# A minibinder against a DUF192 domain-containing protein

The starting design was an 81-residue minibinder set against a DUF192 domain-containing protein from Actinomycetota.

Target sequence: MREVRIVNLTRDSVLAEKAAVAETPGSRRRGLLGTDCLETGGGLLILPCRQVHTFGMRYPIDVVFVDESWAVRRVSHNMKPGRLGALVLSSRAVIELPAGRAMDTQTQAGDILDALPVRGRR

Starting binder: MNFSTEDFKRAVEEAVEEYDLPKGTVDFFIEGNNIYLLIEDSDGEYYLVILSYENGEFEVKGVRKLSKKDAEYYKEIIESQ

Predicted structure:
Amino acid sequence: MREVRIVNLTRDSVLAEKAAVAETPGSRRRGLLGTDCLETGGGLLILPCRQVHTFGMRYPIDVVFVDESWAVRRVSHNMKPGRLGALVLSSRAVIELPAGRAMDTQTQAGDILDALPVRGRR
Amino acid sequence: MNFSTEDFKRAVEEAVEEYDLPKGTVDFFIEGNNIYLLIEDSDGEYYLVILSYENGEFEVKGVRKLSKKDAEYYKEIIESQ
Repeated sequence: MREVRIVNLTRDSVLAEKAAVAETPGSRRRGLLGTDCLETGGGLLILPCRQVHTFGMRYPIDVVFVDESWAVRRVSHNMKPGRLGALVLSSRAVIELPAGRAMDTQTQAGDILDALPVRGRR
Repeated sequence: MNFSTEDFKRAVEEAVEEYDLPKGTVDFFIEGNNIYLLIEDSDGEYYLVILSYENGEFEVKGVRKLSKKDAEYYKEIIESQ
């Protein structure tokens, strides 16, 4: 899977230094299943995506929904395992982060995010 | 209650189209055989859709726009899940 750096342009902060990109049907269905945690600075960008679930997961996550303009439409903080999340009909993509990361970066609805190359060049 | 996420998404999309509802954020909770959909539009208005799920099929049982007081009631139920 390719990787991207997810930033919050509105807050001038970094949500993930190295997020994997799930953009195939198989990778979207698998998500974070089979993992014990997200690494520090890690995440998962799922696209296209309007809903996620945590059935079979072993740890909670933060879930950030963005529309076609990369505007945040919903933040689900500390989503526990075994849940079917909100369906965000305007969402184009979802970013899954370590629980607490969205709060730490003050990420909220209306913020503009971007996906950039890993390691800063460009 | 055992439905696929794909069937759930389709049922919600069909209800939104049939009842001309906003393409907003859909939170929900399940009570018995019913699924209560709370849909928030971009203006902060809320709509309730009640689906039943029986014999592998979804059926719309009710649709209404909510007052702010009623929206807070359903939001509290969802948040307590």

The binder's first strand ran alongside a target loop, with backbone hydrogen bonds from binder G24 to target L89 and from binder V26 to target L87. Its first helix rested against the target's Q51, L84 and L87. Salt bridges joined binder E13 to target R50 and binder D27 to target R74.

All structures and binding changes here were computed by a model that evaluates predicted interfaces, and none was measured. Each step mutated the parent, the best design up to that point. Mutated positions always belong to the binder, and the residues they contact to the target.

## The first strand and the helix beside it

Step 1 made F28→Y in the first strand, where the phenylalanine lay against L84. Predicted binding dropped sharply, and the mutation was discarded. The model could not place the variant with confidence. Tyrosine adds only a hydroxyl, which may have been costly to bury beside a leucine.

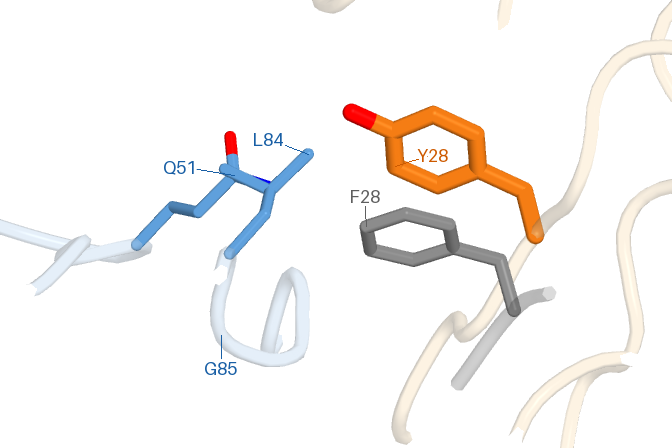
F28→Y near target Q51, L84 and G85, with the old side chain in gray, the new one in orange and target residues in blue. Dashes in these pictures mark polar contacts in a single prediction; the description keeps to bonds found in a majority of the models.

Step 2 combined F8→L + V12→K in the first helix, where F8 touched Q51 and V12 touched L87. For this variant, predicted affinity fell far below the parent's, so the parent stayed. No reliable pose emerged. A charged lysine would be a poor neighbor for L87, but the loss of the aromatic ring could also have mattered.

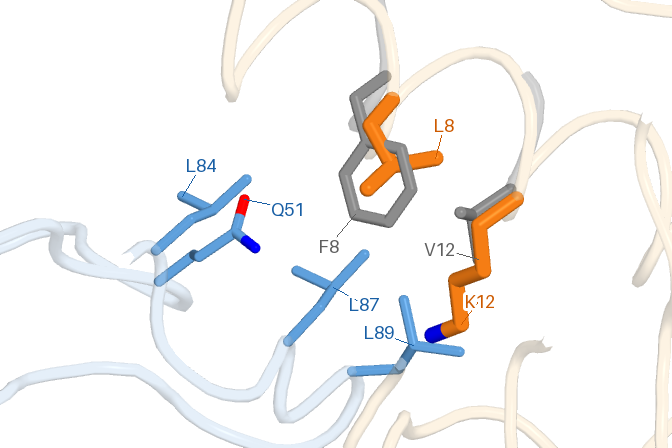
F8→L + V12→K laid onto the parent's pose, with target Q51, L84, L87 and L89.

Step 3 tried V26→L. This strand valine bonded through its backbone to L87 and nestled against L87 and L89. The variant gave a large loss in predicted affinity and was set aside. Its placement was uncertain. Valine's β-branch favors strand geometry, and the longer leucine may have disturbed the backbone pairing.

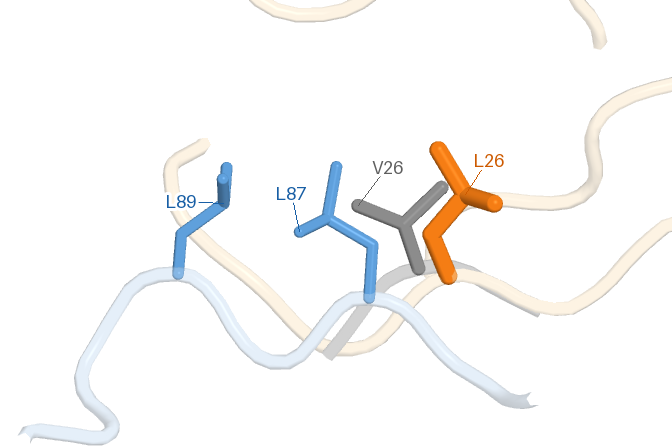
V26→L with target L87 and L89.

Step 4 modified the helix through V16→E, at a valine that only grazed L89. Modelled affinity fell steeply, and V16 was retained. The model found no convincing arrangement for the complex. Even with so little contact to lose, a carboxylate may have been unwelcome beside a hydrophobic side chain.

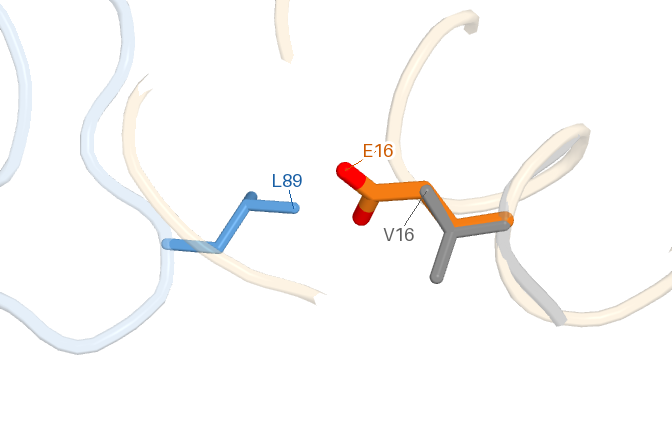
V16→E laid onto the parent's pose, with target L89.

Step 5 introduced D27→Y, replacing the strand aspartate that paired with R74. The mutation greatly weakened predicted affinity and was not kept. The binding mode became unclear. Tyrosine cannot form the salt bridge, which plausibly helped hold the strand in position.

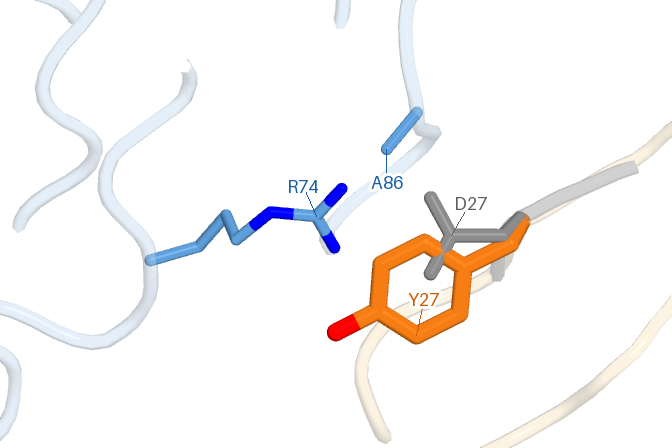
D27→Y laid onto the parent's pose, with target R74 and A86.

Step 6 made G24→F in the loop before the strand, where the glycine's backbone bonded to L89. With it applied, expected binding was much reduced, and the parent was unchanged. No dependable pose was found. Glycine adopts backbone angles that other residues resist, and this turn may have needed that freedom.

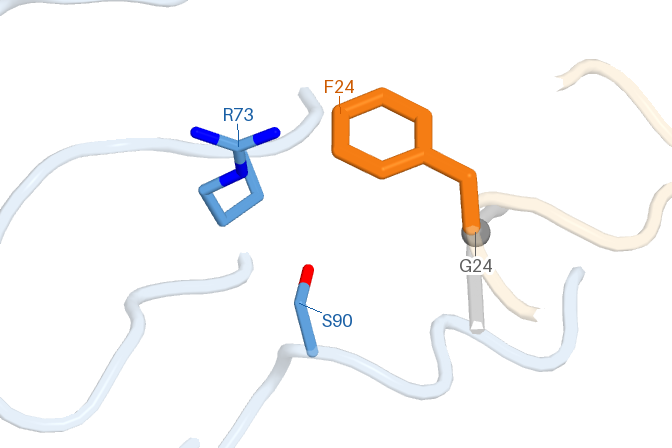
G24→F with target R73 and S90.

## The helix face and the loop before the strand

Step 7 tested K9→N in the helix, where the lysine leaned on Q51 and L87. Predicted binding went up, and the variant became the parent. N9 still touched L87 and now formed a hydrogen bond with Q51, although binder T5 loosened its contact with L84. The short amide probably matched the glutamine better than a long, flexible lysine had.

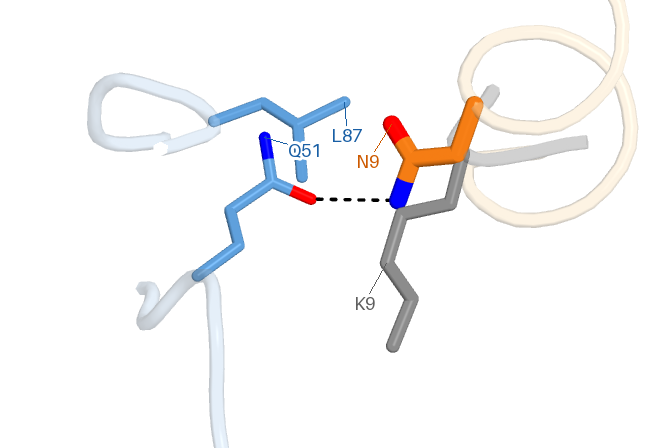
K9→N with target Q51 and L87.

Step 8 made K23→F at a loop lysine that brushed L89 and S90. Relative to the new parent, computed affinity fell a long way, and the variant was dropped. It could not be positioned reliably, so there were no contacts to explain the loss.

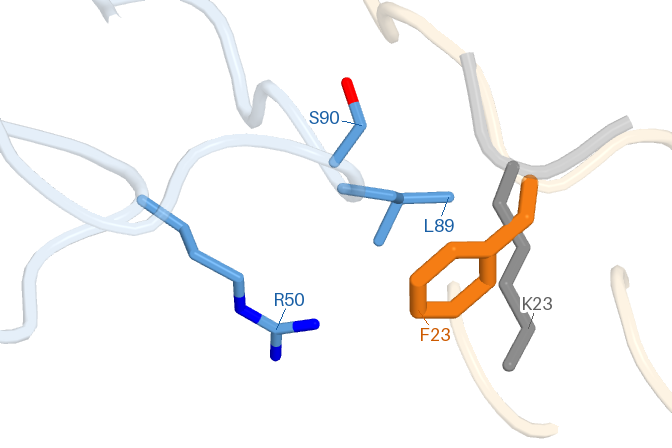
K23→F with target R50, L89 and S90.

Step 9 tried T5→D near the start of the helix, where the threonine now made only faint contact with Q51 and L84. The result was a large predicted loss, and the mutation went no further. The pose was left unresolved. Charged groups are costly to strip of water, and L84 could presumably offer nothing in return.

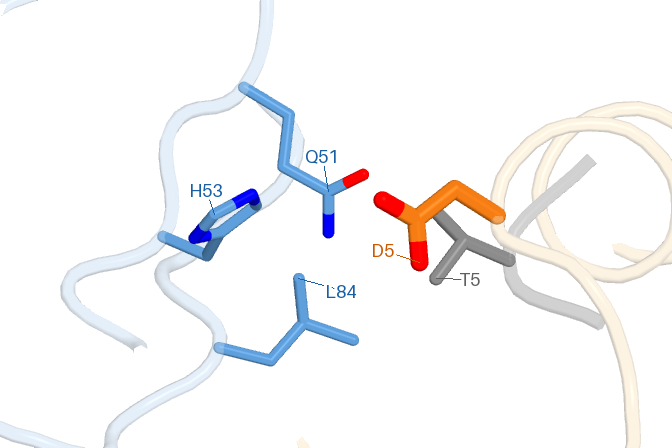
T5→D with target Q51, H53 and L84.

Step 10 altered the binder through K23→D + F28→L, replacing the lysine at the fringe of L89 and S90 and the ring against L84. Predicted affinity fell heavily, and neither mutation was kept. The model settled on no trustworthy complex. Either the charge reversal or the smaller, nonaromatic side chain could have been responsible.

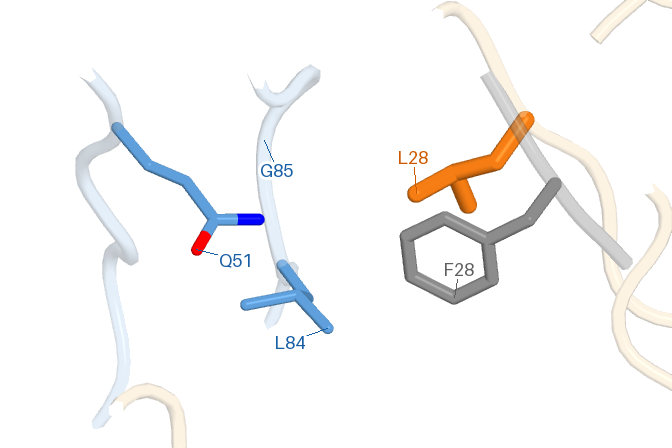
F28→L with target Q51, L84 and G85.

Step 11 introduced T5→N at the threonine lightly touching Q51 and L84. This weakened modelled affinity, and the parent stood. N5 did rest against L84, so contact alone was not enough. Together with the larger loss from aspartate, this suggested that the site disliked polar groups, especially charged ones.

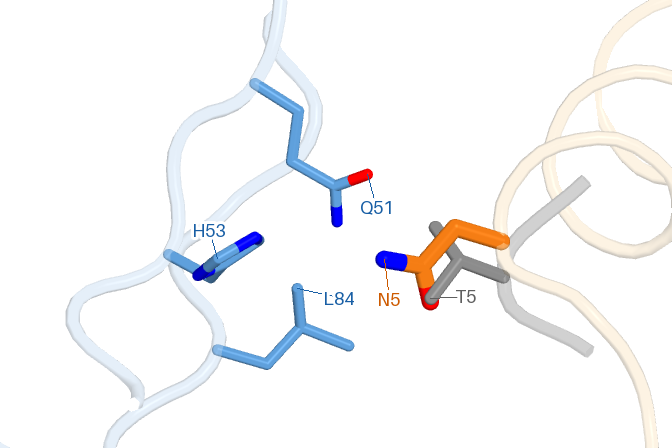
T5→N with target Q51, H53 and L84.

## Around the target's L84, L87 and L89

Step 12 paired F28→W + F29→Y in the strand. F28 lay against L84, while F29 had no lasting target contact. With both applied, predicted binding was enhanced, and the pair was carried forward. W28 covered L84, G85 and A86, and binder V16 came to rest on L89, while Y29 made no consistent contact. The broad indole, spread over this stretch of loop, was the likelier cause, although neither mutation was tested alone.

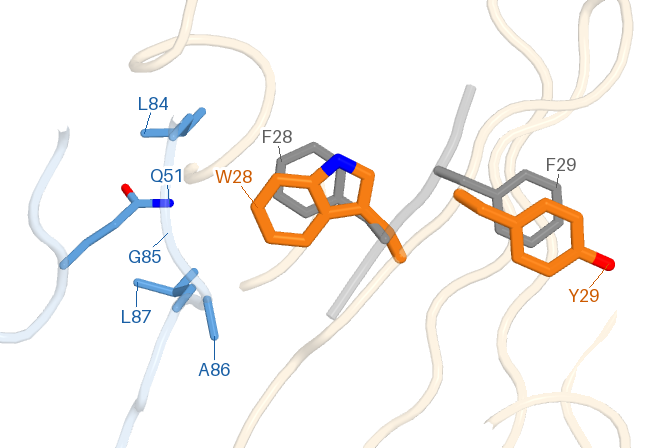
F28→W + F29→Y with target Q51, L84, G85, A86 and L87.

Step 13 applied K23→F to this parent, whose lysine still skimmed L89 and S90. Computed binding went down sharply, and the lysine stayed. This time the model placed F23 against L89, so the contacts did not explain the loss. The loop may simply have been better served by a flexible, water-friendly residue.

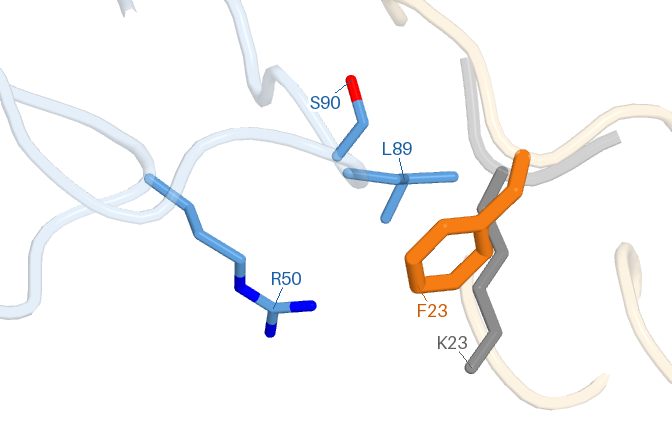
K23→F with target R50, L89 and S90.

Step 14 combined N9→I + K23→F. N9 bonded to Q51 and touched L87, and K23 lay at the edge of L89 and S90. The variant's predicted affinity was far below the parent's, and it was discarded. No credible pose was obtained. Isoleucine cannot make the side-chain hydrogen bond, but K23→F had caused a large loss alone, so the effect of N9→I remained unknown.

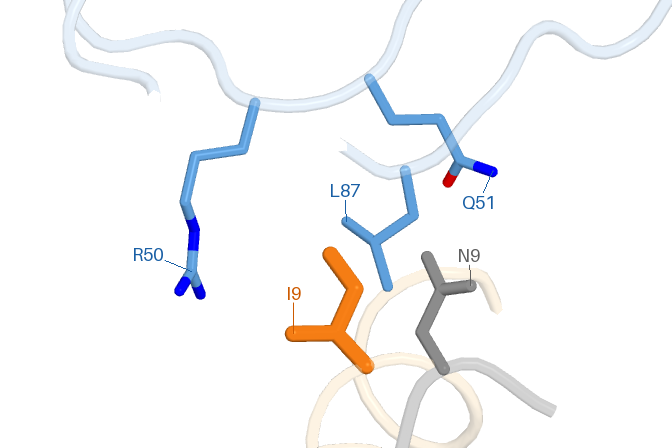
N9→I with target R50, Q51 and L87.

Step 15 made T5→I in the helix, where the threonine in this parent sat against L84. The variant showed a predicted gain and became the parent. I5 kept the same partner. Isoleucine preserves threonine's β-branch while replacing its hydroxyl with hydrocarbon, which probably suited the leucine and fitted the losses seen with aspartate and asparagine.

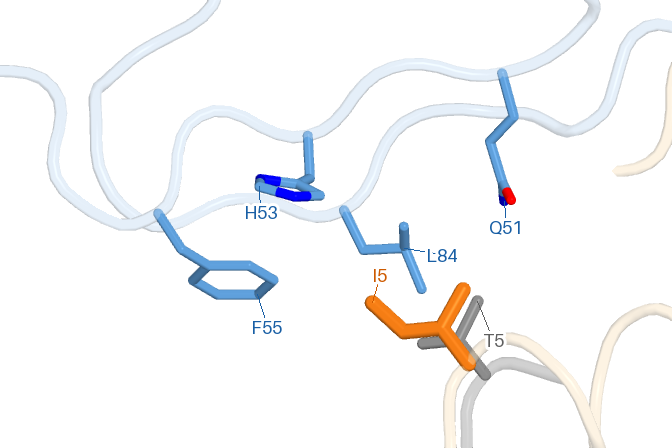
T5→I with target Q51, H53, F55 and L84.

Step 16 changed the helix through V12→I, at the valine touching L87. Modelled affinity rose, and the mutation was carried forward. I12 also touched L87. Its extra carbon likely filled the space more snugly, improving an existing hydrophobic contact without adding a partner.

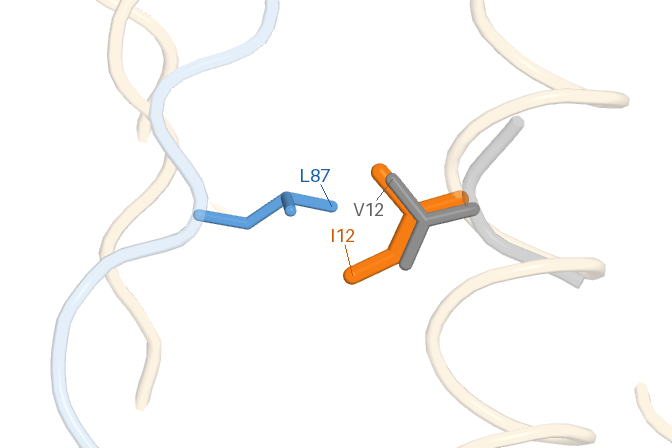
V12→I with target L87.

## The strand between the target's R74 and L84

Step 17 tried T25→D, where the strand threonine lay against R74. The mutation severely weakened predicted affinity and was rejected. Yet D25 formed a salt bridge with R74 and touched V88, so the contacts alone gave no explanation. Aspartate is a poorer strand former than threonine, and it may also have competed with binder D27 for the arginine.

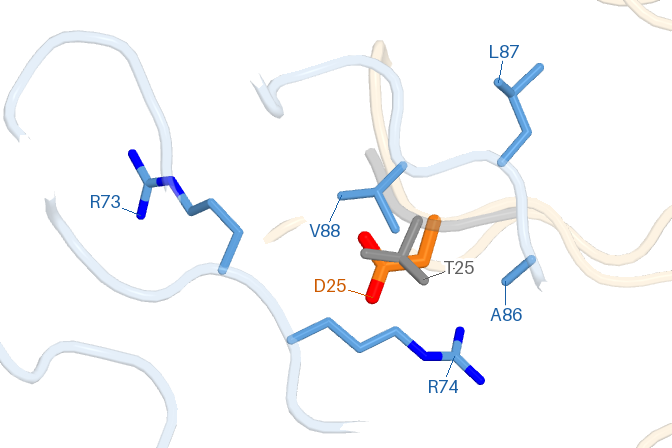
T25→D with target R73, R74, A86, L87 and V88.

Step 18 made the reversions I5→T + W28→F. I5 touched L84, and W28 spanned L84, G85 and A86. With these applied, expected binding was reduced, and the parent was kept. T5 only grazed Q51 and L84, while F28 held L84 but lost G85 and A86. Thinner coverage of the loop was the likely cause, though the two mutations' shares could not be separated.

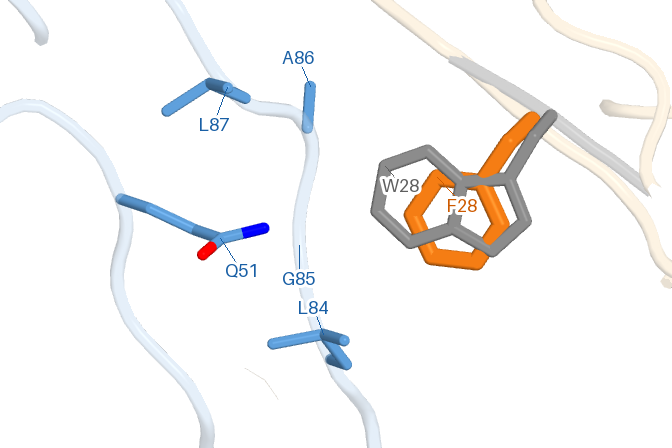
W28→F with target Q51, L84, G85, A86 and L87.

Step 19 combined D27→M + W28→H, replacing the salt bridge partner of R74 and the ring across L84, G85 and A86. Predicted binding went down, and the variant was not adopted. M27 made only glancing contact with R74 and A86, and H28 reached L84 alone. Binder F8 gained contact with L84 and binder K23 with L89, but these apparently did not offset the lost charge pair, the smaller ring, or both.

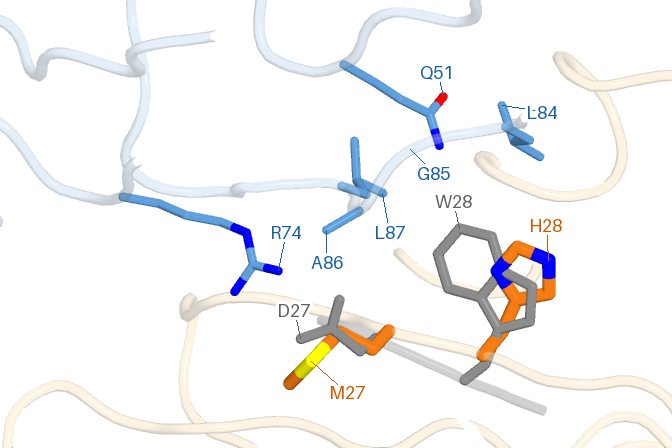
D27→M + W28→H with target Q51, R74, L84, G85, A86 and L87.

## The interface as a whole

The best design came from step 16 and carried T5→I + K9→N + V12→I + F28→W + F29→Y. Its predicted binding was far stronger than that of the starting design, and its interface was modelled with confidence.

Final binder: MNFSIEDFNRAIEEAVEEYDLPKGTVDWYIEGNNIYLLIEDSDGEYYLVILSYENGEFEVKGVRKLSKKDAEYYKEIIESQ

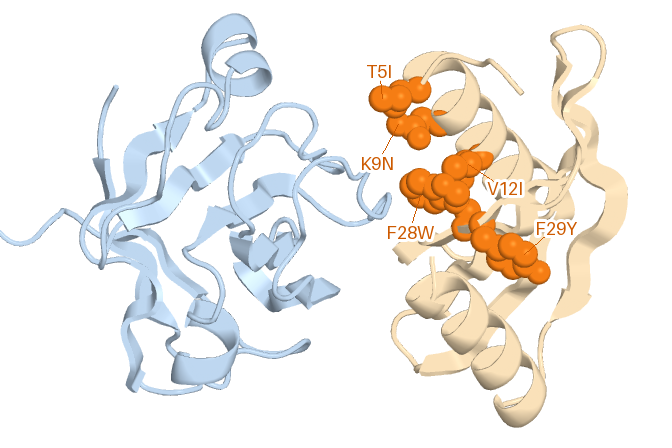
The final complex, with the target in pale blue, the binder in pale orange and side chains that differ from the start as orange spheres.

The predictions favored a binder that paired its backbone with the target's loop and covered that loop's leucines. Binder G24 and V26 supplied the backbone hydrogen bonds to target L89 and L87, and both fared better than the bulkier replacements tried. On the helix, branched hydrophobic side chains were preferred: I5 against target L84, I12 against L87 and V16 against L89. Binder position 28 did best with a broad aromatic ring, tryptophan, lying across target L84, G85 and A86, though it arrived together with Y29.

Polar residues were favored where they had matching partners. Binder N9 offered a short amide to target Q51, and D27 an acid to target R74, with the neutral T25 alongside. Binder E13 paired with target R50, but was never varied.

The predictions argued against placing charges or polar groups directly against the target's leucines, and against phenylalanine at binder positions 23 and 24 or aspartate at 25. They favored a closer fit at existing contacts, while an added salt bridge or hydrophobic contact was no guarantee of stronger predicted binding.